Side-chain swaps in a nanobody against the myosin-VIIb MyTH4 domain

The binder covers a mostly helical surface on the MyTH4 domain of human unconventional myosin-VIIb. Two helical stretches present acidic, amide and hydrophobic side chains, and the neighbouring loops add prolines and aromatic rings.

Target sequence: YSCEPLRQPLLKRVHANVDLWDIACQIFVAILRYMGDYPSRQAWPTLELTDQIFTLALQHPALQDEVYCQILKQLTHNSNRHSEERGWQLLWLCTGLFPPSKGLLPHAQKFIDTRRGKLLAPDCSRRIQKVLRTGPRKQPPHQVEVEAAE

Starting nanobody sequence: EVQLVESGGGVVQPGGSLRLSCAASGFTFSNAIMYWYRQAAGIERELIASILIIGYSRYVDSVKGRFTISRDNSENTMYLQMNSLRAEDTGLYYCAALAKPPGSPPGAGLRTYWGQGTLVTVSS

Backbone model:
């Protein structure tokens, strides 16, 4: 868990990709803003933040595991209740859009399974299983889905 | 419509300095990742520097410590300060922006927009 913007992507394969490096770092700023962990001088509509997080990850599959890792990072050792609740909303939205890769899937499942006391955790597990069958979505969350996560 | 207009290119001796500007319009500048690219003759266009909306910047190794990217969101302008210029820095320098197309609906993808370039020549 951190309140500071990333200076580089979390995943080596994203770090090595010059076209995705900056996008991955910008996604993390949007995650921090969504969770209330980064000061902002202007209000950001929730839908704009979720668009910033998910739109390019849907267009660039290499960013999909990076988004999962960034959300899980923010849910690890997070003692801020408001921030943690918003982080689970992001994970819930994410699990409806694209699955983790085969390599990440066991780690994401274990993370969720060890935290099944969290309100959204059982749904995240179910949504991962569904999105594995249906494949990734084309569009980021709609306004009604963002509201449903809240 | 999106416009990116570079200026500040010119002829300079090795070891000299130049400051490039990129004036942007037609999109929300404060929400865009901004880039400088360069293209030498016969070579593919290469990324040299980038700057996030929060002001974090990144450079390729060949320009680190010599070039500084910056942005002024109040003036919708990005800059590249180039110091200790070398002959291999000669090329056409492009401003680029990754931004949502104007008038697009929520959830629309981002596109890369390009300026026309400004020429930098480093020669004795």
């Amino acid at each position: 868990y951190s309140c500071e913007p990333l200076r580089q992507p979390l995943l080596k394969r994203v770090h090595a990709n010059v076209d995705l490096w900056d996008i991955a770092c910008q996604i993390f700023v949007a995650i921090l803003r969504y969770m209330g962990d980064y000061p902002s001088r202007q209000a950001w509509p929730t839908l704009e933040l979720t668009d910033q997080i998910f739109t390019l990850a849907l267009q660039h599959p290499a960013l999909q595991d990076e988004v999962y890792c960034q959300i899980l990072k923010q849910l690890t050792h997070n003692s801020n209740r408001h921030s943690e609740e918003r982080g689970w909303q992001l994970l819930w939205l994410c699990t409806g859009l694209f699955p983790p890769s085969k390599g990440l899937l066991p780690h994401a499942q274990k993370f969720i399974d060890t935290r099944r006391g969290k309100l959204l955790a059982p749904d995240c597990s179910r949504r991962i299983q569904k999105v594995l069958r249906t494949g990734p979505r084309k569009q980021p969350p709609h306004q009604v889905e963002v509201e449903a996560a809240e | 419509e999106v416009q990116l207009v570079e200026s500040g290119g010119g002829v300079v001796q090795p070891g000299g300095s130049l400051r490039l500007s990129c004036a942007a319009s037609g999109f929300t500048f404060s929400n865009a990742i901004m880039y400088w690219y360069r293209q030498a003759a016969g070579i593919e266009r290469e990324l040299i520097a980038s700057i996030l909306i929060i002001g974090y910047s990144r450079y390729v190794d060949s320009v680190k410590g010599r070039f500084t990217i910056s942005r002024d969101n109040s003036e919708n302008t990005m800059y590249l300060q180039m110091n200790s210029l070398r002959a291999e820095d000669t090329g056409l320098y492009y401003c680029a922006a990754l931004a949502k197309p104007p008038g697009s609906p929520p959830g629309a993808g981002l596109r890369t927009y390009w300026g026309q370039g400004t020429l930098v020549t480093v020669s004795s």

All structures and changes in binding described here come from computational prediction, with nothing measured in the lab. Residues are numbered sequentially along each chain, without an antibody numbering scheme.

At the start, the binder's CDR1 and CDR2 loops meet the target helix carrying D22, C25, Q26 and V29, and reach target loop residues such as P5, Y38 and W44. CDR3 lies mainly along the other helical stretch, at target L47, D51 and L56. Each step makes one or two swaps in the best binder so far, the incumbent, and is ranked against it.

1. I54W+A108H scores below the starting design. Before the swaps, I54 in CDR2 rests against target P5, V29 and Y38, while A108 in CDR3 only grazes target T55. Afterwards the binder has no reliable placement. Tryptophan may be too bulky for that hydrophobic patch, but its effect cannot be separated from the histidine's. The start remains the incumbent.

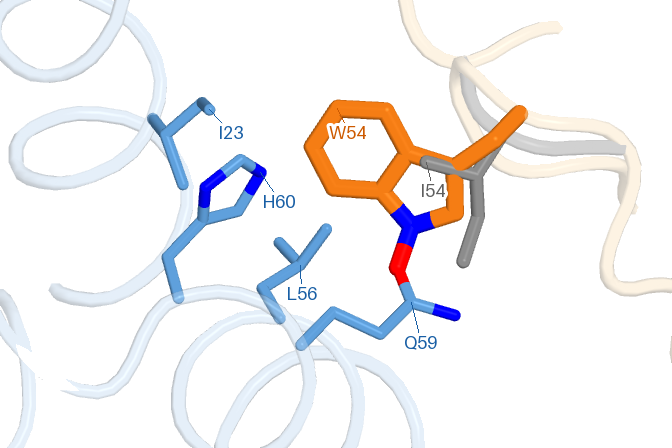
I54W near target I23, L56, Q59 and H60, with the old binder laid onto the new pose, the old side chain gray, the new one orange and target residues blue. The close-ups each come from a single predicted structure, whose polar contacts are dashed; only those that persist from model to model count as bonds in the text.

2. I53S+G109P is predicted to bind far more tightly and becomes the incumbent. In CDR2, I53 merely leans on target Q26, whereas S53 hydrogen-bonds to it through both backbone and side chain. Binder N31 also gains a backbone hydrogen bond to Q26. In CDR3, P109 brushes target T55 and Q59, as the glycine does. A small hydroxyl plausibly suits the glutamine amide better than a hydrocarbon, and proline may stiffen CDR3, so the gain belongs to the pair.

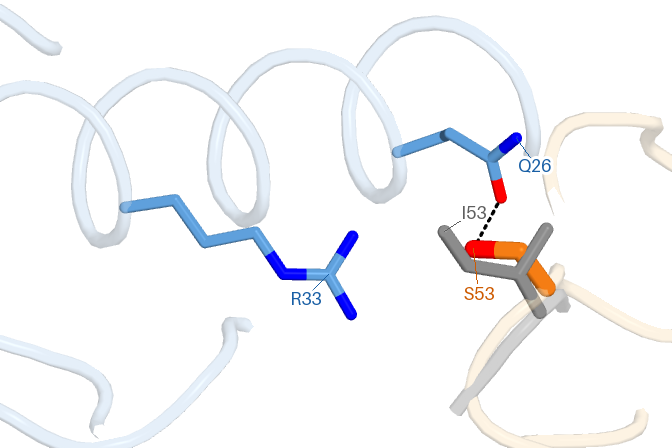
I53S beside target Q26 and R33.

3. With I54L+P106K, the modelled interface deteriorates sharply, and neither swap is kept. The incumbent sets I54 against target P5, V29 and Y38, and P106 of CDR3 against target L47, but the variant's pose is uncertain. Leucine moves a branch point, and lysine trades a rigid nonpolar ring for a flexible charged chain. Either could disturb a hydrophobic contact.

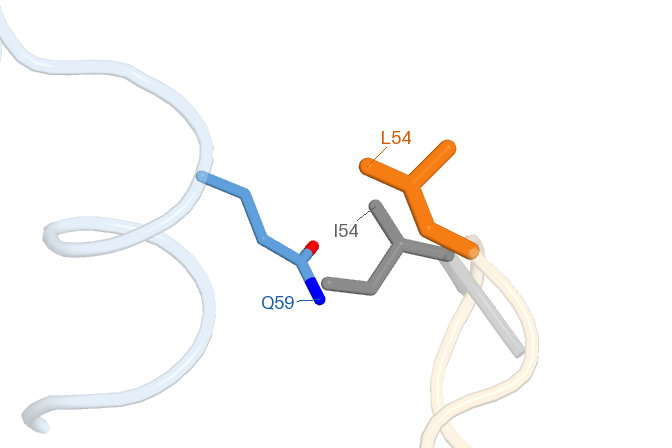
I54L and target Q59, with the old binder superimposed on the new pose.

4. L52R+L110Q is predicted to destabilize the complex greatly and is dropped. L52 in CDR2 lies against target D22 and C25. L110 in CDR3 contacts target T55 and L56 and makes a backbone hydrogen bond to Q59. The variant cannot be placed with confidence, perhaps because two packing side chains turn polar at once.

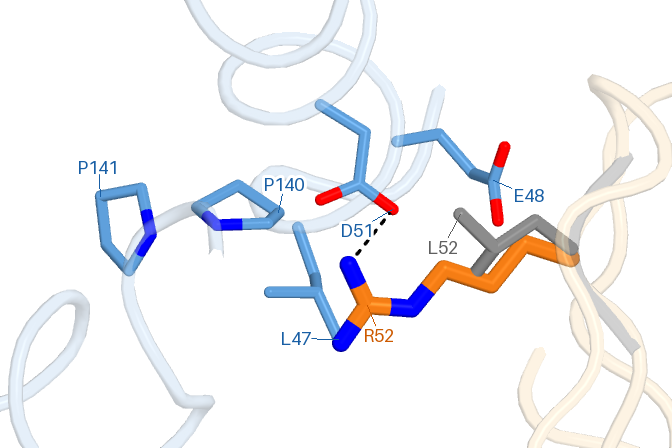
L52R with target L47, E48, D51, P140 and P141, the old binder overlaid on the new pose.

5. N31W+A108N scores about level with the incumbent, which stays. In CDR1, W31 keeps the backbone bond to target Q26 and the contact with W44, and adds packing and a hydrogen bond to target Q52. N108, like alanine, hardly reaches target T55. Extra contacts do not necessarily improve a design.

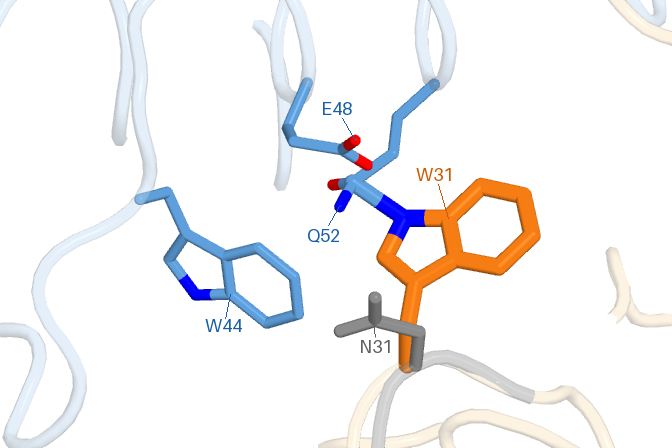
N31W among target W44, E48 and Q52.

6. L52I improves the modelled interface greatly and is carried forward. I52 retains the contacts with target D22 and C25 and also reaches Q26. Elsewhere, binder Y56 gains packing against target L6 and binder P109 against target Q59, while binder K100 loses its salt bridge to target D51. Leucine and isoleucine are isomers, so shape is the likely cause: branching nearer the backbone seems to fit this helix better.

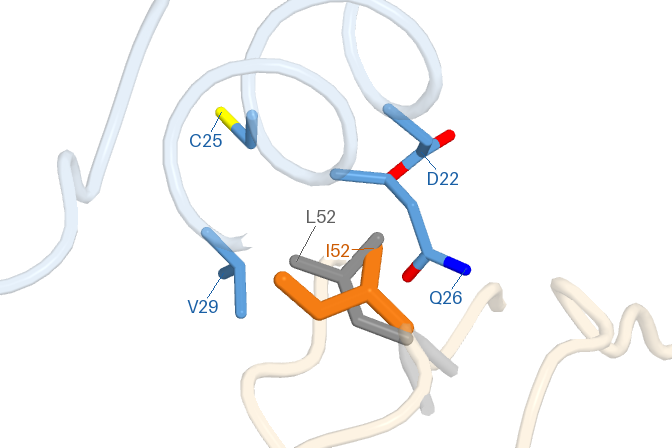
L52I facing target D22, C25, Q26 and V29.

7. N31P+R58K probably scores below the incumbent and is not adopted. In the incumbent, N31 touches target W44 and hydrogen-bonds to E48 and Q52. P31 loses these contacts and keeps only the backbone bond to target Q26. In CDR2, K58 rests on target W21 just as arginine does. The visible losses are at position 31, but neither swap is tested alone.

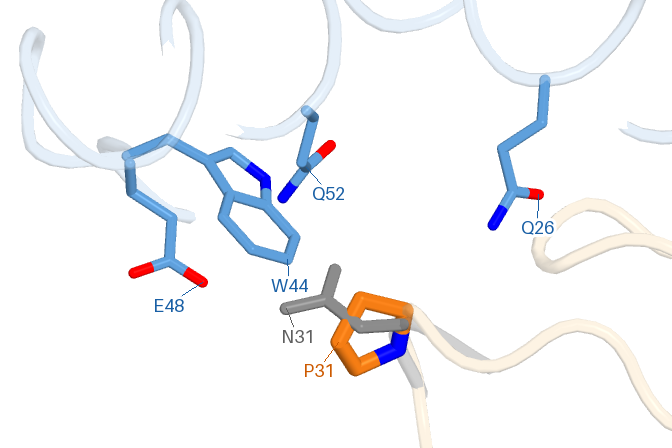
N31P with target Q26, W44, E48 and Q52.

8. The N31S variant is predicted to bind more weakly, so asparagine stays. Serine preserves the contacts with target Q26 and W44 but lacks the hydrogen bonds to E48 and Q52. Binder I52 and P109 lose their packing against target Q26 and Q59 respectively, while binder K100 regains its salt bridge to target D51. These scattered changes do not single out a cause.

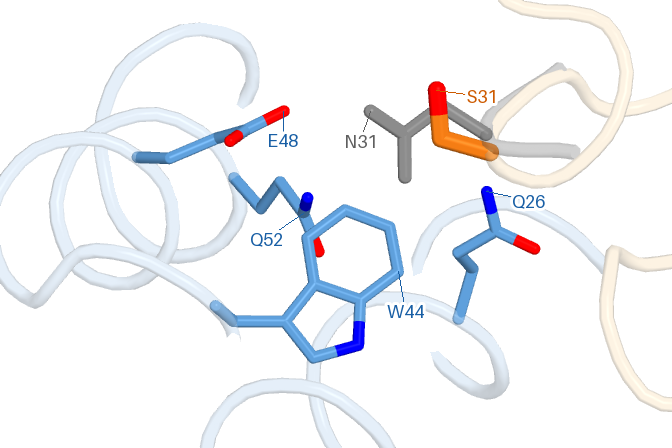
N31S near target Q26, W44, E48 and Q52.

9. G107Y scores far below the incumbent and is discarded. G107 in CDR3 makes a backbone hydrogen bond to target D51, which Y107 gives up to lie against target Q139 and P140. Binder P106 leaves target L47, and binder L110 loses its contacts with target T55 and Q59, although the binder's own L47 now meets target V18. Glycine likely lets the loop approach the helix closely, in a way that a large ring prevents.

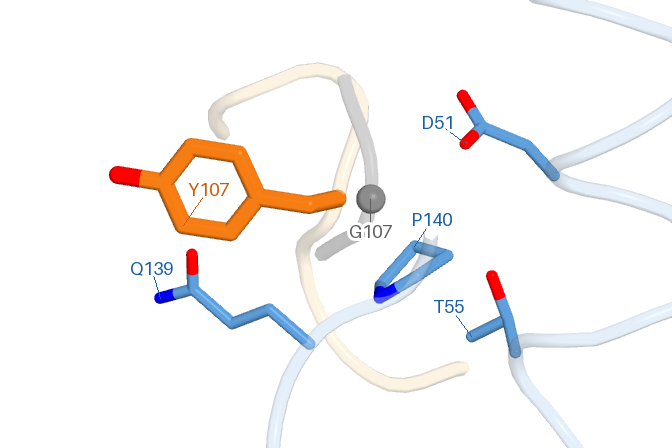
G107Y with target D51, T55, Q139 and P140.

10. Y56N+L110I leaves predicted binding about the same, and the incumbent stands. Y56 in CDR2 lies along target P5, L6 and R7, whereas N56 only skims P5 and L6. I110 reproduces leucine's contacts with target T55, L56 and Q59. Binder K100 recovers its salt bridge to target D51 as binder P109 loosens from target Q59. Both swaps appear tolerated, though opposing effects could cancel.

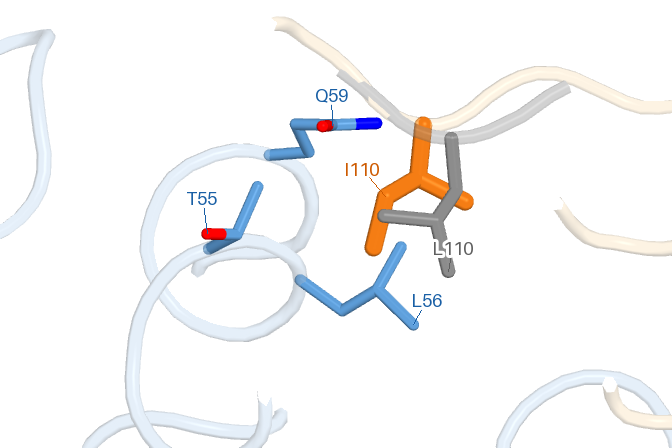
L110I against target T55, L56 and Q59.

11. Under L110Y+R111P the modelled interface deteriorates severely, and the pair is set aside. L110 engages target T55, L56 and Q59, while its CDR3 neighbour R111 has no consistent target partner. The variant yields no trustworthy pose, so contacts cannot explain the result. Proline restricts the backbone and could reshape a loop even from a position that touches little.

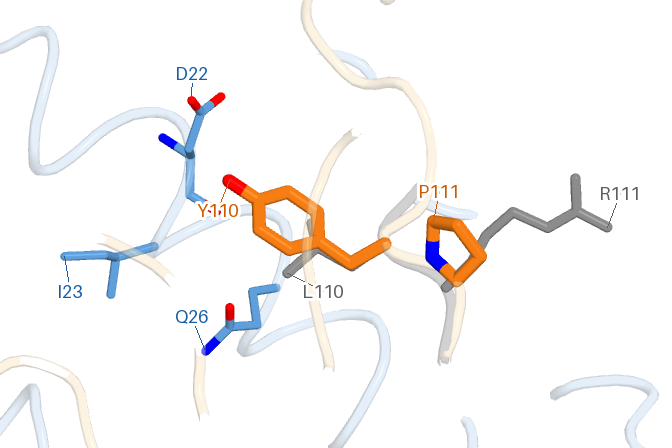
L110Y+R111P near target D22, I23 and Q26, with the old binder laid onto the new pose.

12. Y56N+A108S scores on a par with the incumbent and does not replace it. N56 again exchanges the ring's packing along target P5, L6 and R7 for a glancing contact. S108 stays at the fringe of target T55, where its hydroxyl finds no evident partner.

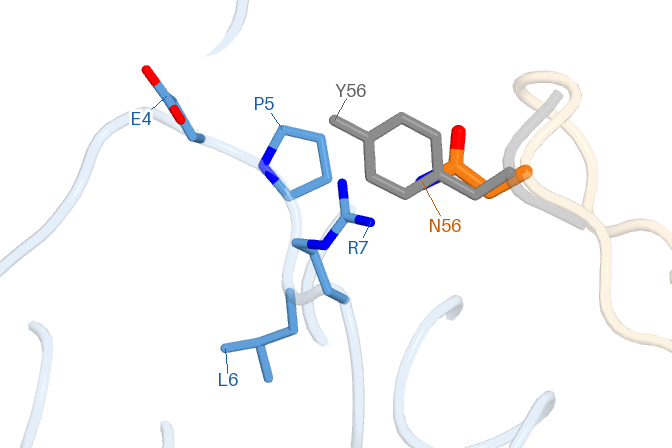
Y56N beside target E4, P5, L6 and R7.

13. N31G makes little difference to the predicted stability of the complex, and the incumbent holds. G31 keeps the backbone bond to target Q26 but loses W44, E48 and Q52. Binder I52 and P109 lose the same packing as in step 8. New links from binder S30 to target Q42 and from binder K100 to target E48 may compensate, but the contacts do not clearly explain why glycine fares better than serine.

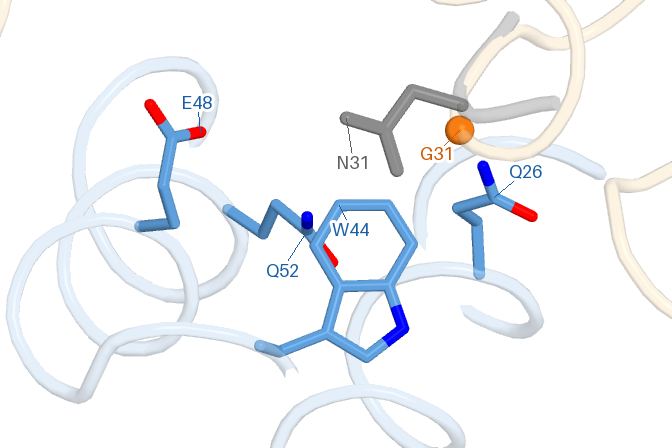
N31G with target Q26, W44, E48 and Q52.

14. I54G+P109G is predicted to bind far more weakly and is not kept. G54 scarcely reaches target Q26, V29 and Y38 and loses P5, while G109 only brushes target T55 and Q59. Target Q26 loses the packing of binder I52 and the side-chain bond from S53, and binder L110 slips off target T55. New polar links, from binder S53 to target R33 and binder K100 to target E48 and D51, do not rescue the design. An uncovered hydrophobic patch and more flexible loops may both contribute.

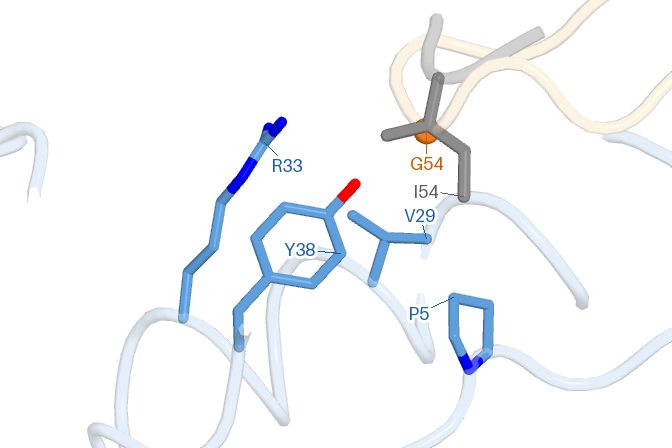
I54G facing target P5, V29, R33 and Y38.

15. Y56N alone scores about the same as the incumbent, which is retained. Packing along target P5, L6 and R7 fades once more, and binder P106 loses its contact with target L47. Together with steps 10 and 12, this suggests that the tyrosine contributes little despite its broad contact.

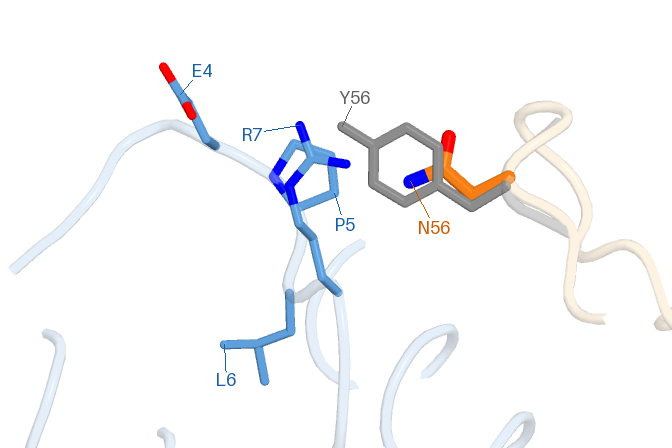
Y56N along target E4, P5, L6 and R7.

16. I33R+S50K is predicted to destabilize the complex strongly, leaving the incumbent in place. I33 in CDR1 sits against target D22, I23 and Q26, and S50 in CDR2 hydrogen-bonds to D22. No dependable pose emerges after the swaps. Positive charges might seem to suit an aspartate, but these long side chains may crowd a site that fits short ones.

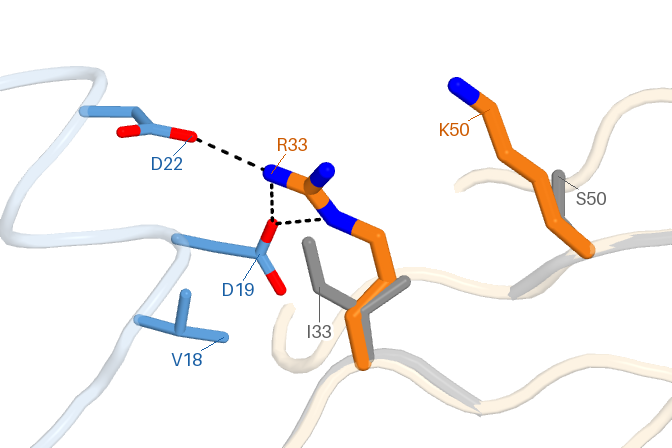
I33R+S50K near target V18, D19 and D22, with the old binder superimposed on the new pose.

17. A108G+L110Y scores slightly above the incumbent and takes its place. G108 still just grazes target T55, and Y110 keeps leucine's packing against target T55 and L56 and its backbone bond to Q59. Binder K100 regains its salt bridge to target D51, while binder P109 loses its packing against target Q59. The small gain cannot be assigned to either swap. Tyrosine's acceptance here points to R111P as the likelier problem in step 11, unless G108 is what makes room for the ring.

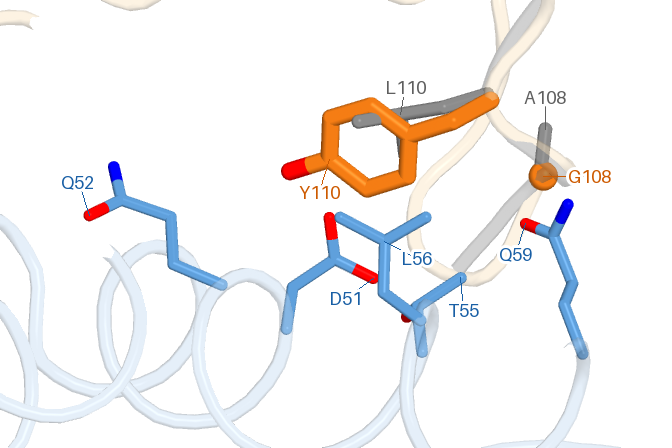
A108G+L110Y with target D51, Q52, T55, L56 and Q59.

The best design of the series carries L52I+I53S+A108G+G109P+L110Y, from steps 2, 6 and 17. It scores far above the start, and its interface is predicted with confidence.

Final nanobody sequence: EVQLVESGGGVVQPGGSLRLSCAASGFTFSNAIMYWYRQAAGIERELIASIISIGYSRYVDSVKGRFTISRDNSENTMYLQMNSLRAEDTGLYYCAALAKPPGSPPGGPYRTYWGQGTLVTVSS

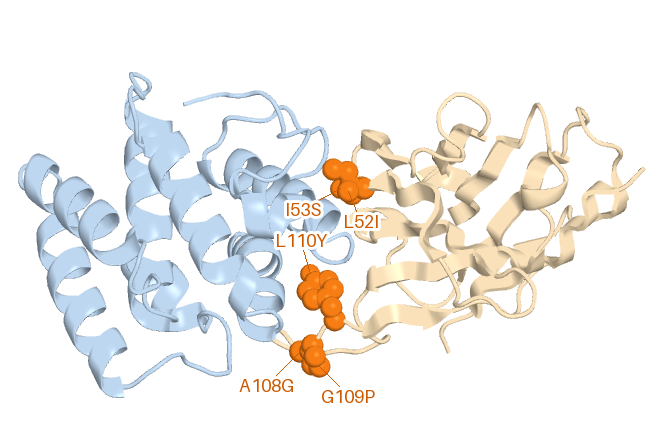
The whole final complex, with the target pale blue, the binder pale orange and the side chains that differ from the start as orange spheres.

Against this target, the predictions favor compact side chains around target D22 and Q26. The clearest single preference is isoleucine over leucine at binder position 52. Beside it, the best design has serines at 50 and 53 for hydrogen bonds, isoleucine at 33 for packing, and R58 in a salt bridge with target D22. Binder I54 covers target P5, V29 and Y38, and every variant replacing it scores lower, although each also carries a second swap.

Along the other helical stretch, the predictions favor glycine at binder position 107, its backbone bonded to target D51, and a sizeable hydrophobic or aromatic residue at 110 over target T55 and L56. Binder P106 and K100 meet target L47 and D51 respectively, and proline at 109 accompanies the best designs. Binder positions 56 and 108 appear permissive, while 31 responds irregularly. The predictions argue against bulk at 107 and serine at 31. On the less direct evidence of paired swaps, they also disfavor proline at 111, glutamine at 110, and long positive side chains at 33, 50, 52 and 106, even where target acids lie nearby.